# Reading a nanobody interface, replacement by replacement

We start with a nanobody of 117 residues, sitting against strands and an adjoining loop of its target, a FlgD Ig-like domain-containing protein from Streptomyces. Every structure and outcome here is computed, and none comes from an experiment.

Target: MALDTRNDYEPDEKPSFRMRATNTSSTHCKADFGPKAAVLTIQNDSAEVVWSSKDCPRPGQDLVLNVPAKSAISHTVEWDRTRSEPKCATPPAGRVPAGTYLVELRFPGEPVKPQSFVLKKG

Starting design: EVQLVESGGGLVQPGGSLRLSCVGSGRLDSSFSVGWYRQAPGQEPEFLARIISDGRIKYADSVKGRFTISRDLAKSTVYLQMDYLKPEDTAVYYCNAISFLVAVNAWGQGTQVTVSS

Numbering runs sequentially along each chain, without an antibody scheme, and residues are the binder's unless assigned to the target. CDR2 meets the target loop D45–A47. In CDR3, F100 lies between that loop and the target strand carrying L102, while N105 hydrogen-bonds to target Q43 and E104. Each round modifies the template, our best design so far.

## 1. R50L and R56I

R50 rests on target A47, and R56 forms a salt bridge with target D45. What verdict would you give R50L with R56I?

Unfavourable; predicted binding goes down. No reliable pose emerges. This polar loop may be a poor partner for two hydrophobic replacements.

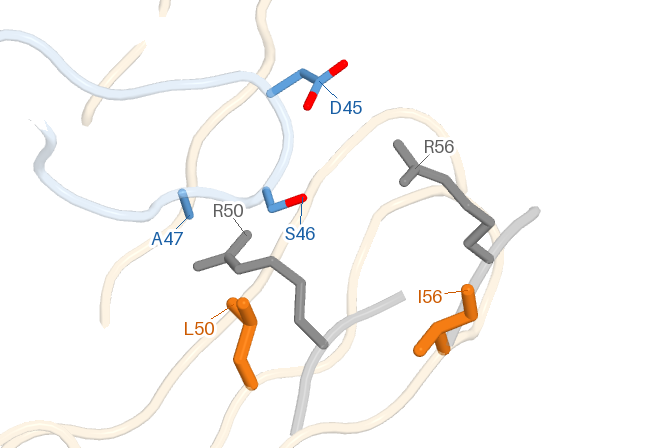
R50L and R56I, with old side chains gray, new ones orange, and target D45, S46 and A47 blue. Only one of the repeated predictions is pictured each time, with dashes for its possible hydrogen bonds; the description keeps to bonds found in a majority of the models.

## 2. R50S, I52T and N105P

R50 and I52 touch target A47 and S46 respectively, and N105 bonds to target Q43 and E104. Which way does affinity move with R50S, I52T and N105P?

Downward, in the prediction. The placement is uncertain. Proline lacks asparagine's hydrogen-bonding amide, which may contribute.

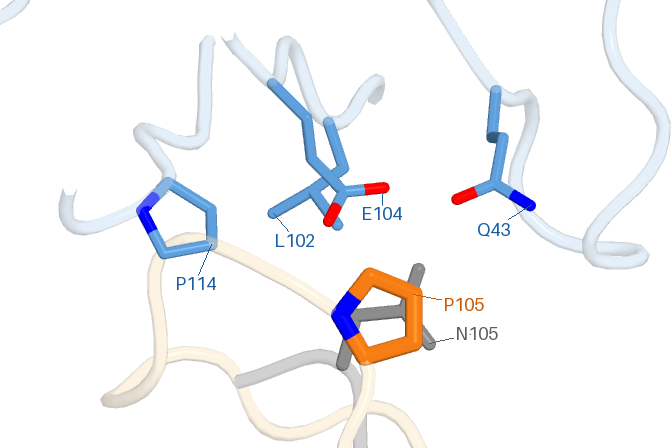
N105P laid onto the template's pose, near target Q43 and E104.

## 3. I52L, R56K and A103I

I52, R56 and A103 meet target S46, D45 and Q115 respectively. Is the effect of I52L, R56K and A103I positive, negative, or null?

Negative for computed affinity. Without a dependable pose, contacts cannot tell us why.

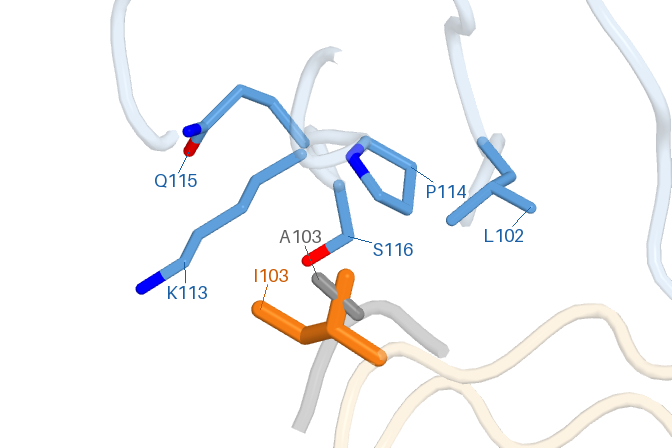
A103I near target P114, Q115 and S116.

## 4. I52K and F100I

I52 touches target S46, while F100 covers target N44, D45, T100, Y101, L102 and S116. Do I52K and F100I leave binding unchanged?

No, predicted binding falls. The complex is poorly defined, perhaps because a broad ring disappears with nothing to compensate.

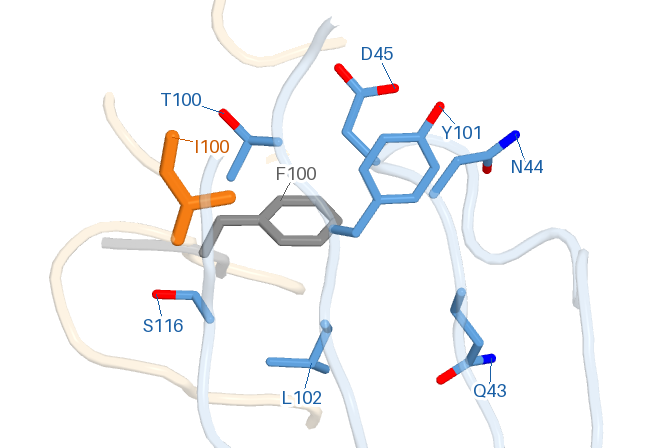
F100I among target N44, D45, Y101 and L102.

## 5. I98L

I98, in CDR3, leans on target A47. How would you judge I98L?

Neutral; modelled binding is about flat, and we keep the template. Leucine touches target A47 and also L102, but reshaping a side chain of the same size apparently adds little.

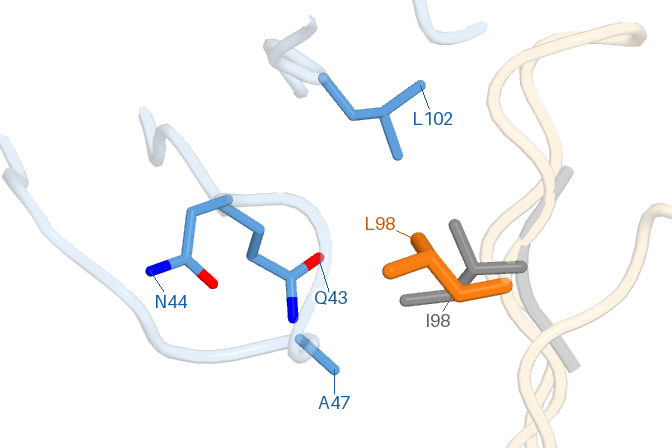
I98L beside target A47 and L102.

## 6. S33V

S33, in CDR1, has no consistent contact with the target. Where does S33V take affinity?

Sharply upward, by prediction, and V33 joins the template. Valine only grazes target D45 and A47. Meanwhile, R50 gains a hydrogen bond to the backbone of target S46, and R56 loses its salt bridge. A small hydrophobic group may help seat the target loop, and the bridge appears dispensable.

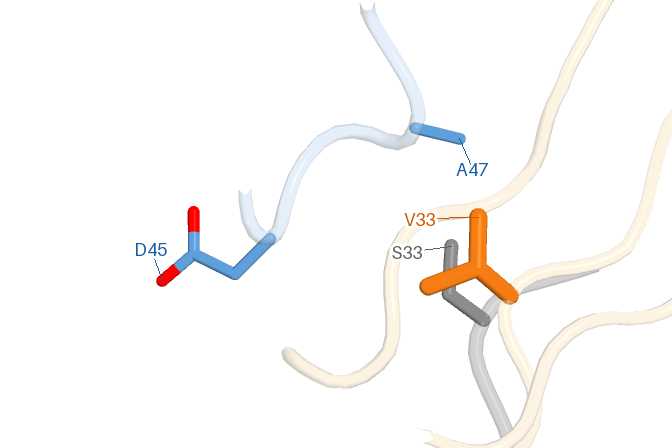
S33V beside target D45 and A47.

## 7. F100A and V104I

F100 spans target N44, D45 and T100–L102, while V104 makes no lasting contact. Are F100A and V104I together positive, negative, or null?

Strongly negative for predicted affinity. No trustworthy pose results; removing the ring plausibly leaves space unfilled.

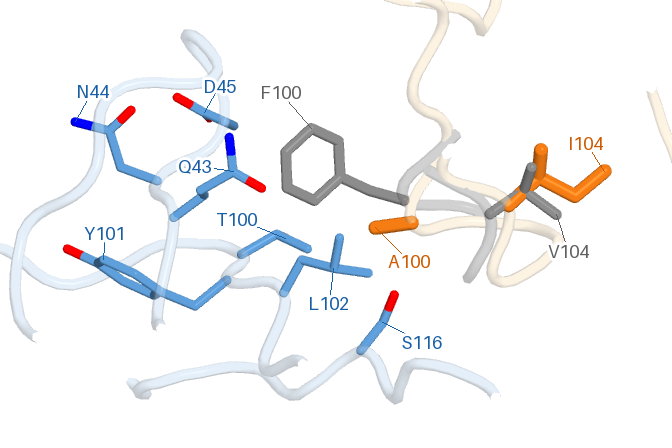
F100A and V104I laid onto the template's pose, near target D45, Y101 and L102.

## 8. I98F

I98 still rests on target A47. Does I98F leave binding as it is?

No, computed binding drops steeply. The binder finds no clear placement. Perhaps the new ring competes with F100 for room.

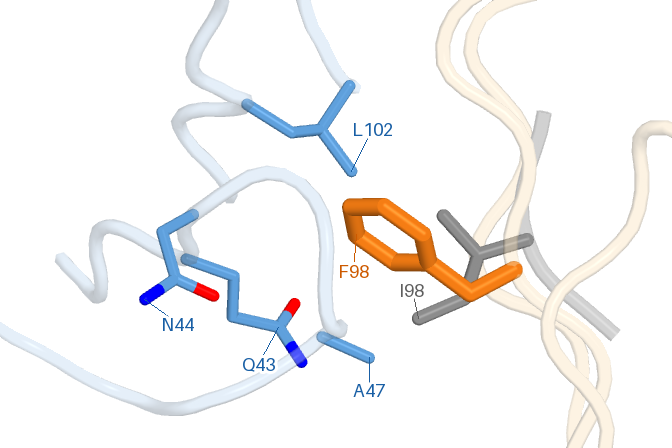
I98F near target Q43, N44, A47 and L102.

## 9. I98F and F100A

I98 touches target A47, and F100 covers target N44, D45 and T100–L102. What is your verdict on I98F with F100A?

Favourable; predicted binding rises, and both enter the template. F98 lies against target Q43, N44, D45, A47 and L102. A100 retains target D45, T100 and Y101, plus the backbone hydrogen bond to target S116. V33 settles onto target S46 and A47, though V102 loses a backbone bond to target K113.

Only F100A separates this design from round 8. The likely lesson is that the site has room for one ring, and shrinking position 100 lets position 98 supply it.

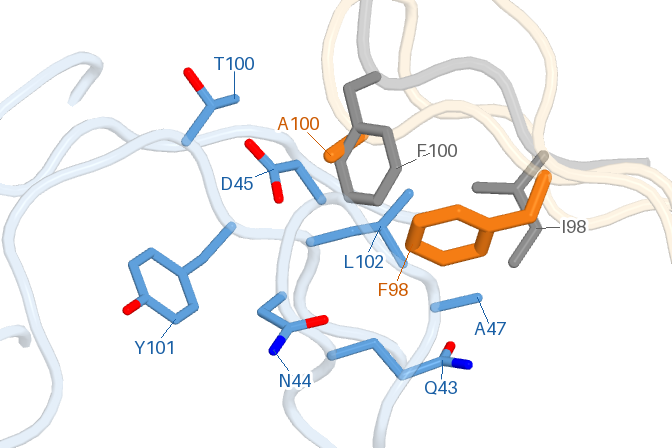
I98F and F100A among target Q43, D45, A47, Y101 and L102.

## 10. V33Y and L101H

V33 sits on target S46 and A47, and L101 brushes target T100 and S116. Which direction does affinity take with V33Y and L101H?

Far downward, as modelled. The pose is unresolved; tyrosine may be too bulky beside the target loop.

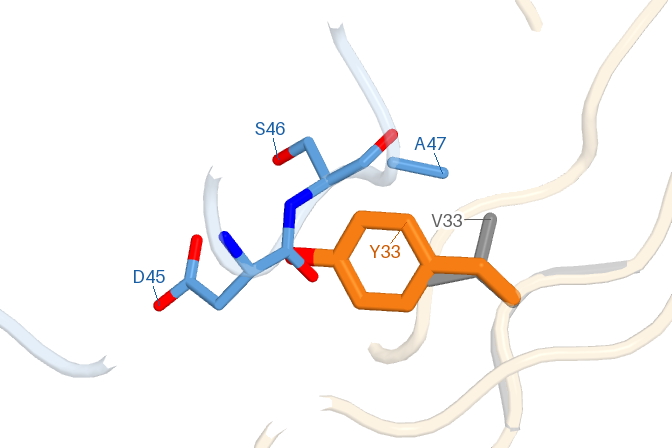
V33Y laid onto the template's pose, beside target D45, S46 and A47.

## 11. F98W

F98 nestles between the target's loop and its L102. Is F98W positive, negative, or null?

Heavily negative for expected affinity. No convincing pose appears, suggesting that tryptophan's double ring outgrows the space.

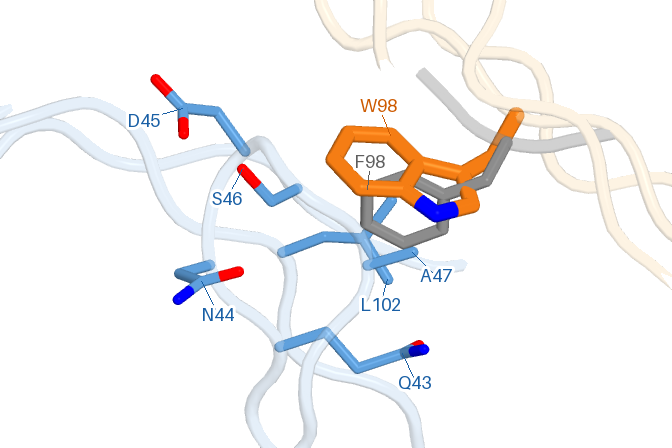
F98W laid onto the template's pose, near target N44, A47 and L102.

## 12. F98Y

F98 touches target Q43–D45, A47 and L102. Does F98Y, which adds a hydroxyl, leave binding unchanged?

No, predicted binding falls greatly. The binder shifts, putting Y98 on target L102 and S116. R50, A100 and A103 lose their respective contacts with target S46, D45 and Q115. The original niche seemingly cannot accommodate the hydroxyl.

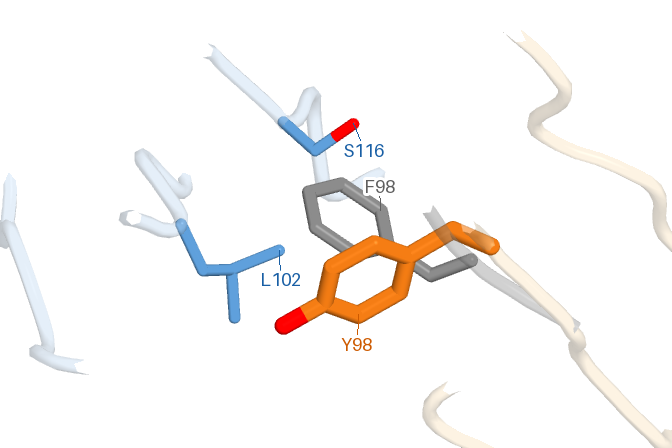
F98Y near target L102 and S116, with the old binder laid onto the new pose.

## 13. I52N, L101T and A103Y

I52 meets target S46, and L101 skims target T100 and S116. A103 touches target Q115 and makes a backbone bond to target S116. How would you rate I52N, L101T and A103Y?

Very unfavourable; computed binding plunges. The pose is unreliable, with crowding at position 103 one possible cause.

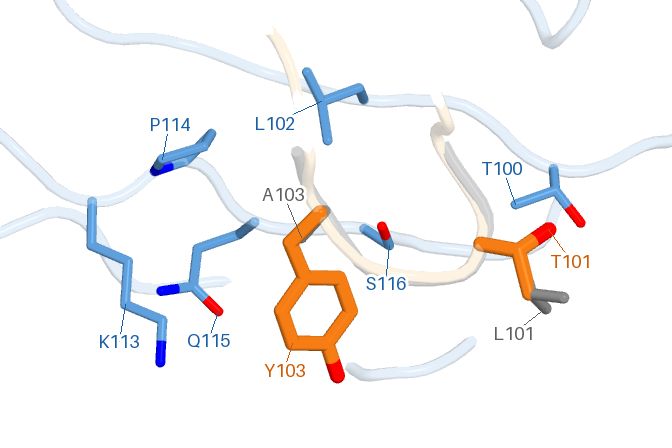
A103Y and L101T near target T100, Q115 and S116.

## 14. I52P, F98M and A103K

I52 touches target S46, F98 the target's loop and L102, and A103 target Q115 and S116. Where do I52P, F98M and A103K send affinity?

A long way down, in the prediction. In a shifted pose, P52 meets target D45, M98 meets target L102 and S116, and K103 has no stable partner. R50 and A100 lose contacts too. Flexible methionine may anchor less well than phenylalanine, but we cannot isolate its part.

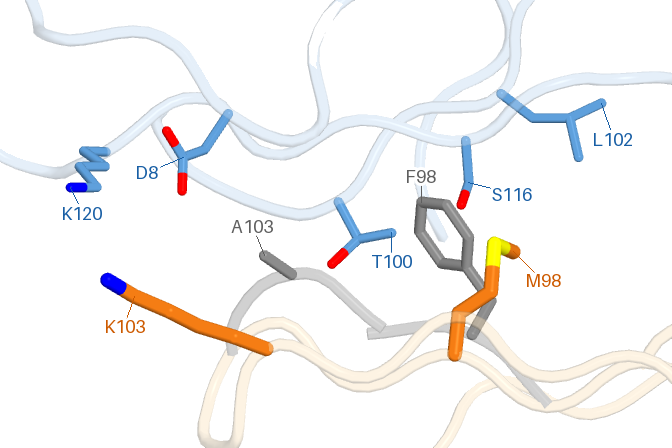
F98M and A103K near target T100, L102 and S116, with the old binder laid onto the new pose.

## 15. F98K

F98's neighbours include the nonpolar target residues A47 and L102. Is the effect of F98K positive, negative, or null?

Strongly negative, as computed. There is no credible pose. Lysine probably sacrifices flat packing while putting a charge where water is scarce.

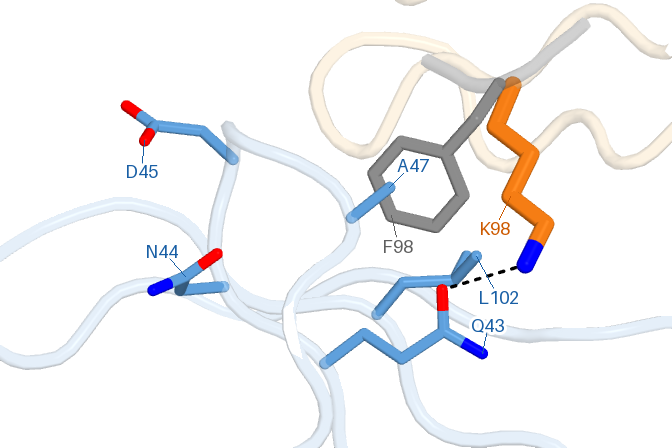
F98K near target D45, A47 and L102.

## 16. A100M, A103F and V104L

A100 touches target D45, T100 and Y101, A103 meets target Q115, and V104 grazes target L102. Does binding hold steady with A100M, A103F and V104L?

No, predicted binding drops sharply. The arrangement is uncertain. With F98 present, enlarging both alanines may push the backbone away from target S116.

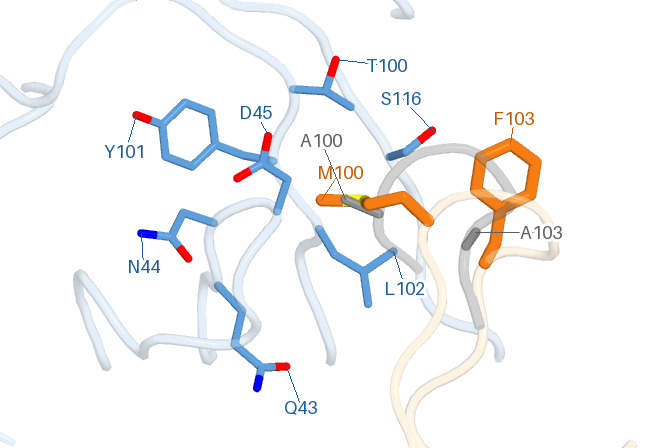
A100M and A103F near target D45, Y101 and S116.

## 17. F98Y, S99L and L101G

F98 fills its niche, S99 brushes target L102, and L101 skims target T100 and S116. What verdict do F98Y, S99L and L101G deserve?

Very unfavourable for modelled binding. No pose is well supported. Tyrosine alone is costly in round 12, so it could suffice here.

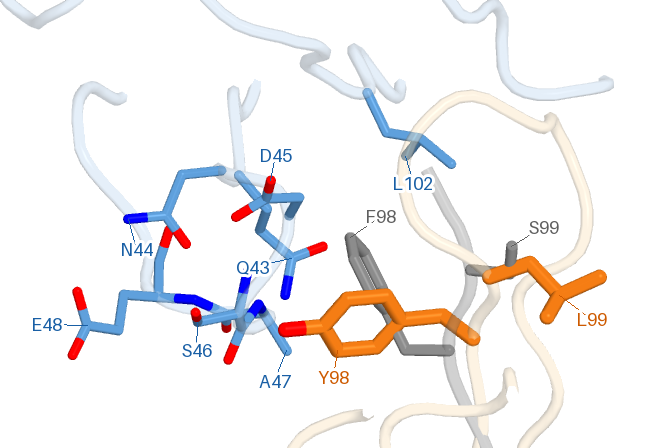
F98Y and S99L laid onto the template's pose, near target Q43, A47 and L102.

## 18. I52L, L101K and V104I

I52 rests on target S46, L101 lightly touches target T100 and S116, and V104 grazes target L102. Which way does affinity go with I52L, L101K and V104I?

Upward, by prediction, and all three join the template. Each keeps its predecessor's contacts, while V33 loses target A47. The contacts do not explain the gain, and no single replacement can claim it.

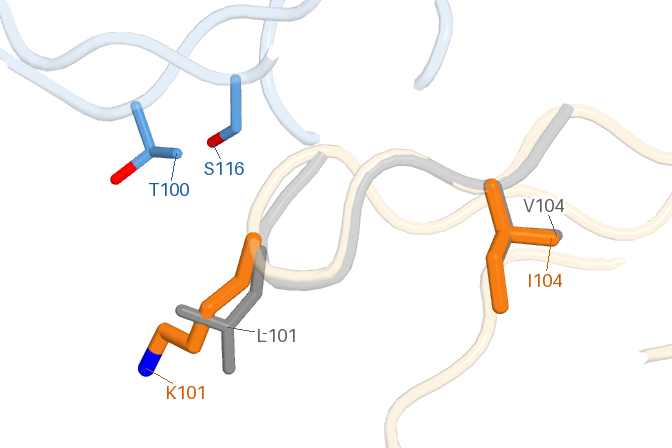
L101K and V104I with target T100 and S116.

## 19. F98I and A100P

F98 bridges the target's loop and L102, while A100 touches target D45, T100 and Y101 and bonds to target S116. Are F98I and A100P positive, negative, or null?

Deeply negative for predicted affinity, so the template stands. The pose is in doubt. Neither position now offers a ring, and proline may disturb the backbone bond.

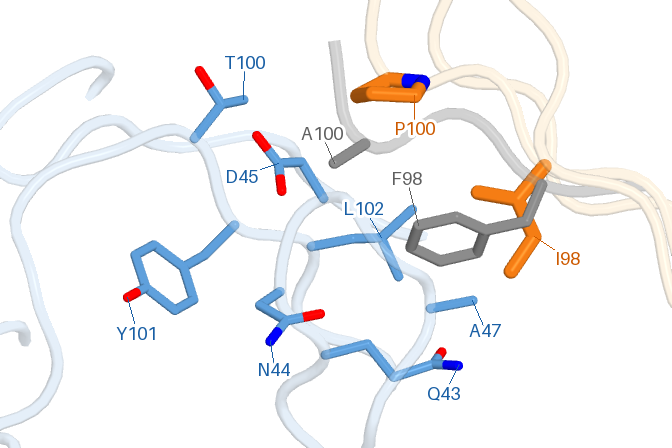
F98I and A100P laid onto the template's pose, near target D45, A47, Y101 and L102.

## What does this target want?

The best design carries S33V, I52L, I98F, F100A, L101K and V104I. It has a confidently modelled interface and is predicted to bind far better than the start.

Final design: EVQLVESGGGLVQPGGSLRLSCVGSGRLDSSFVVGWYRQAPGQEPEFLARILSDGRIKYADSVKGRFTISRDLAKSTVYLQMDYLKPEDTAVYYCNAFSAKVAINAWGQGTQVTVSS

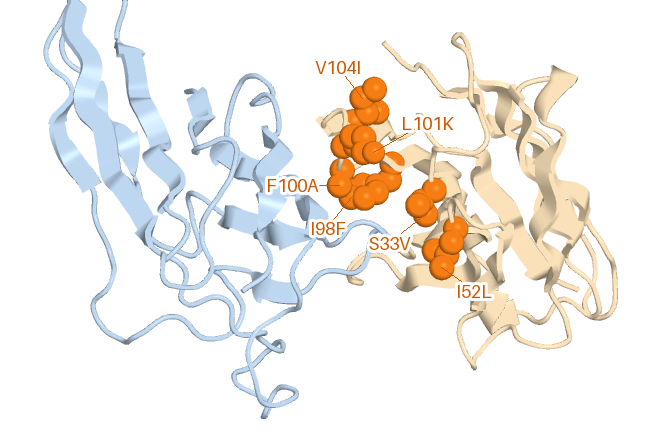
The final complex, with the target pale blue, the binder pale orange, and side chains that differ from the start as orange spheres.

The predictions favor phenylalanine at binder position 98, between the target's loop and L102, with alanine at 100 leaving room and keeping the backbone bond to target S116. They also favor a compact hydrophobic valine at 33. Around this centre, aliphatic L52 meets target S46, R50 rests on target A47, small A103 meets target Q115, and N105 hydrogen-bonds to target Q43 and E104, although none of these four is tested alone.

They disfavor rings at both 98 and 100, or at neither, and tryptophan, tyrosine or lysine at 98. Bulk at 33 or 103 also looks worth avoiding, though that evidence comes only from combined replacements.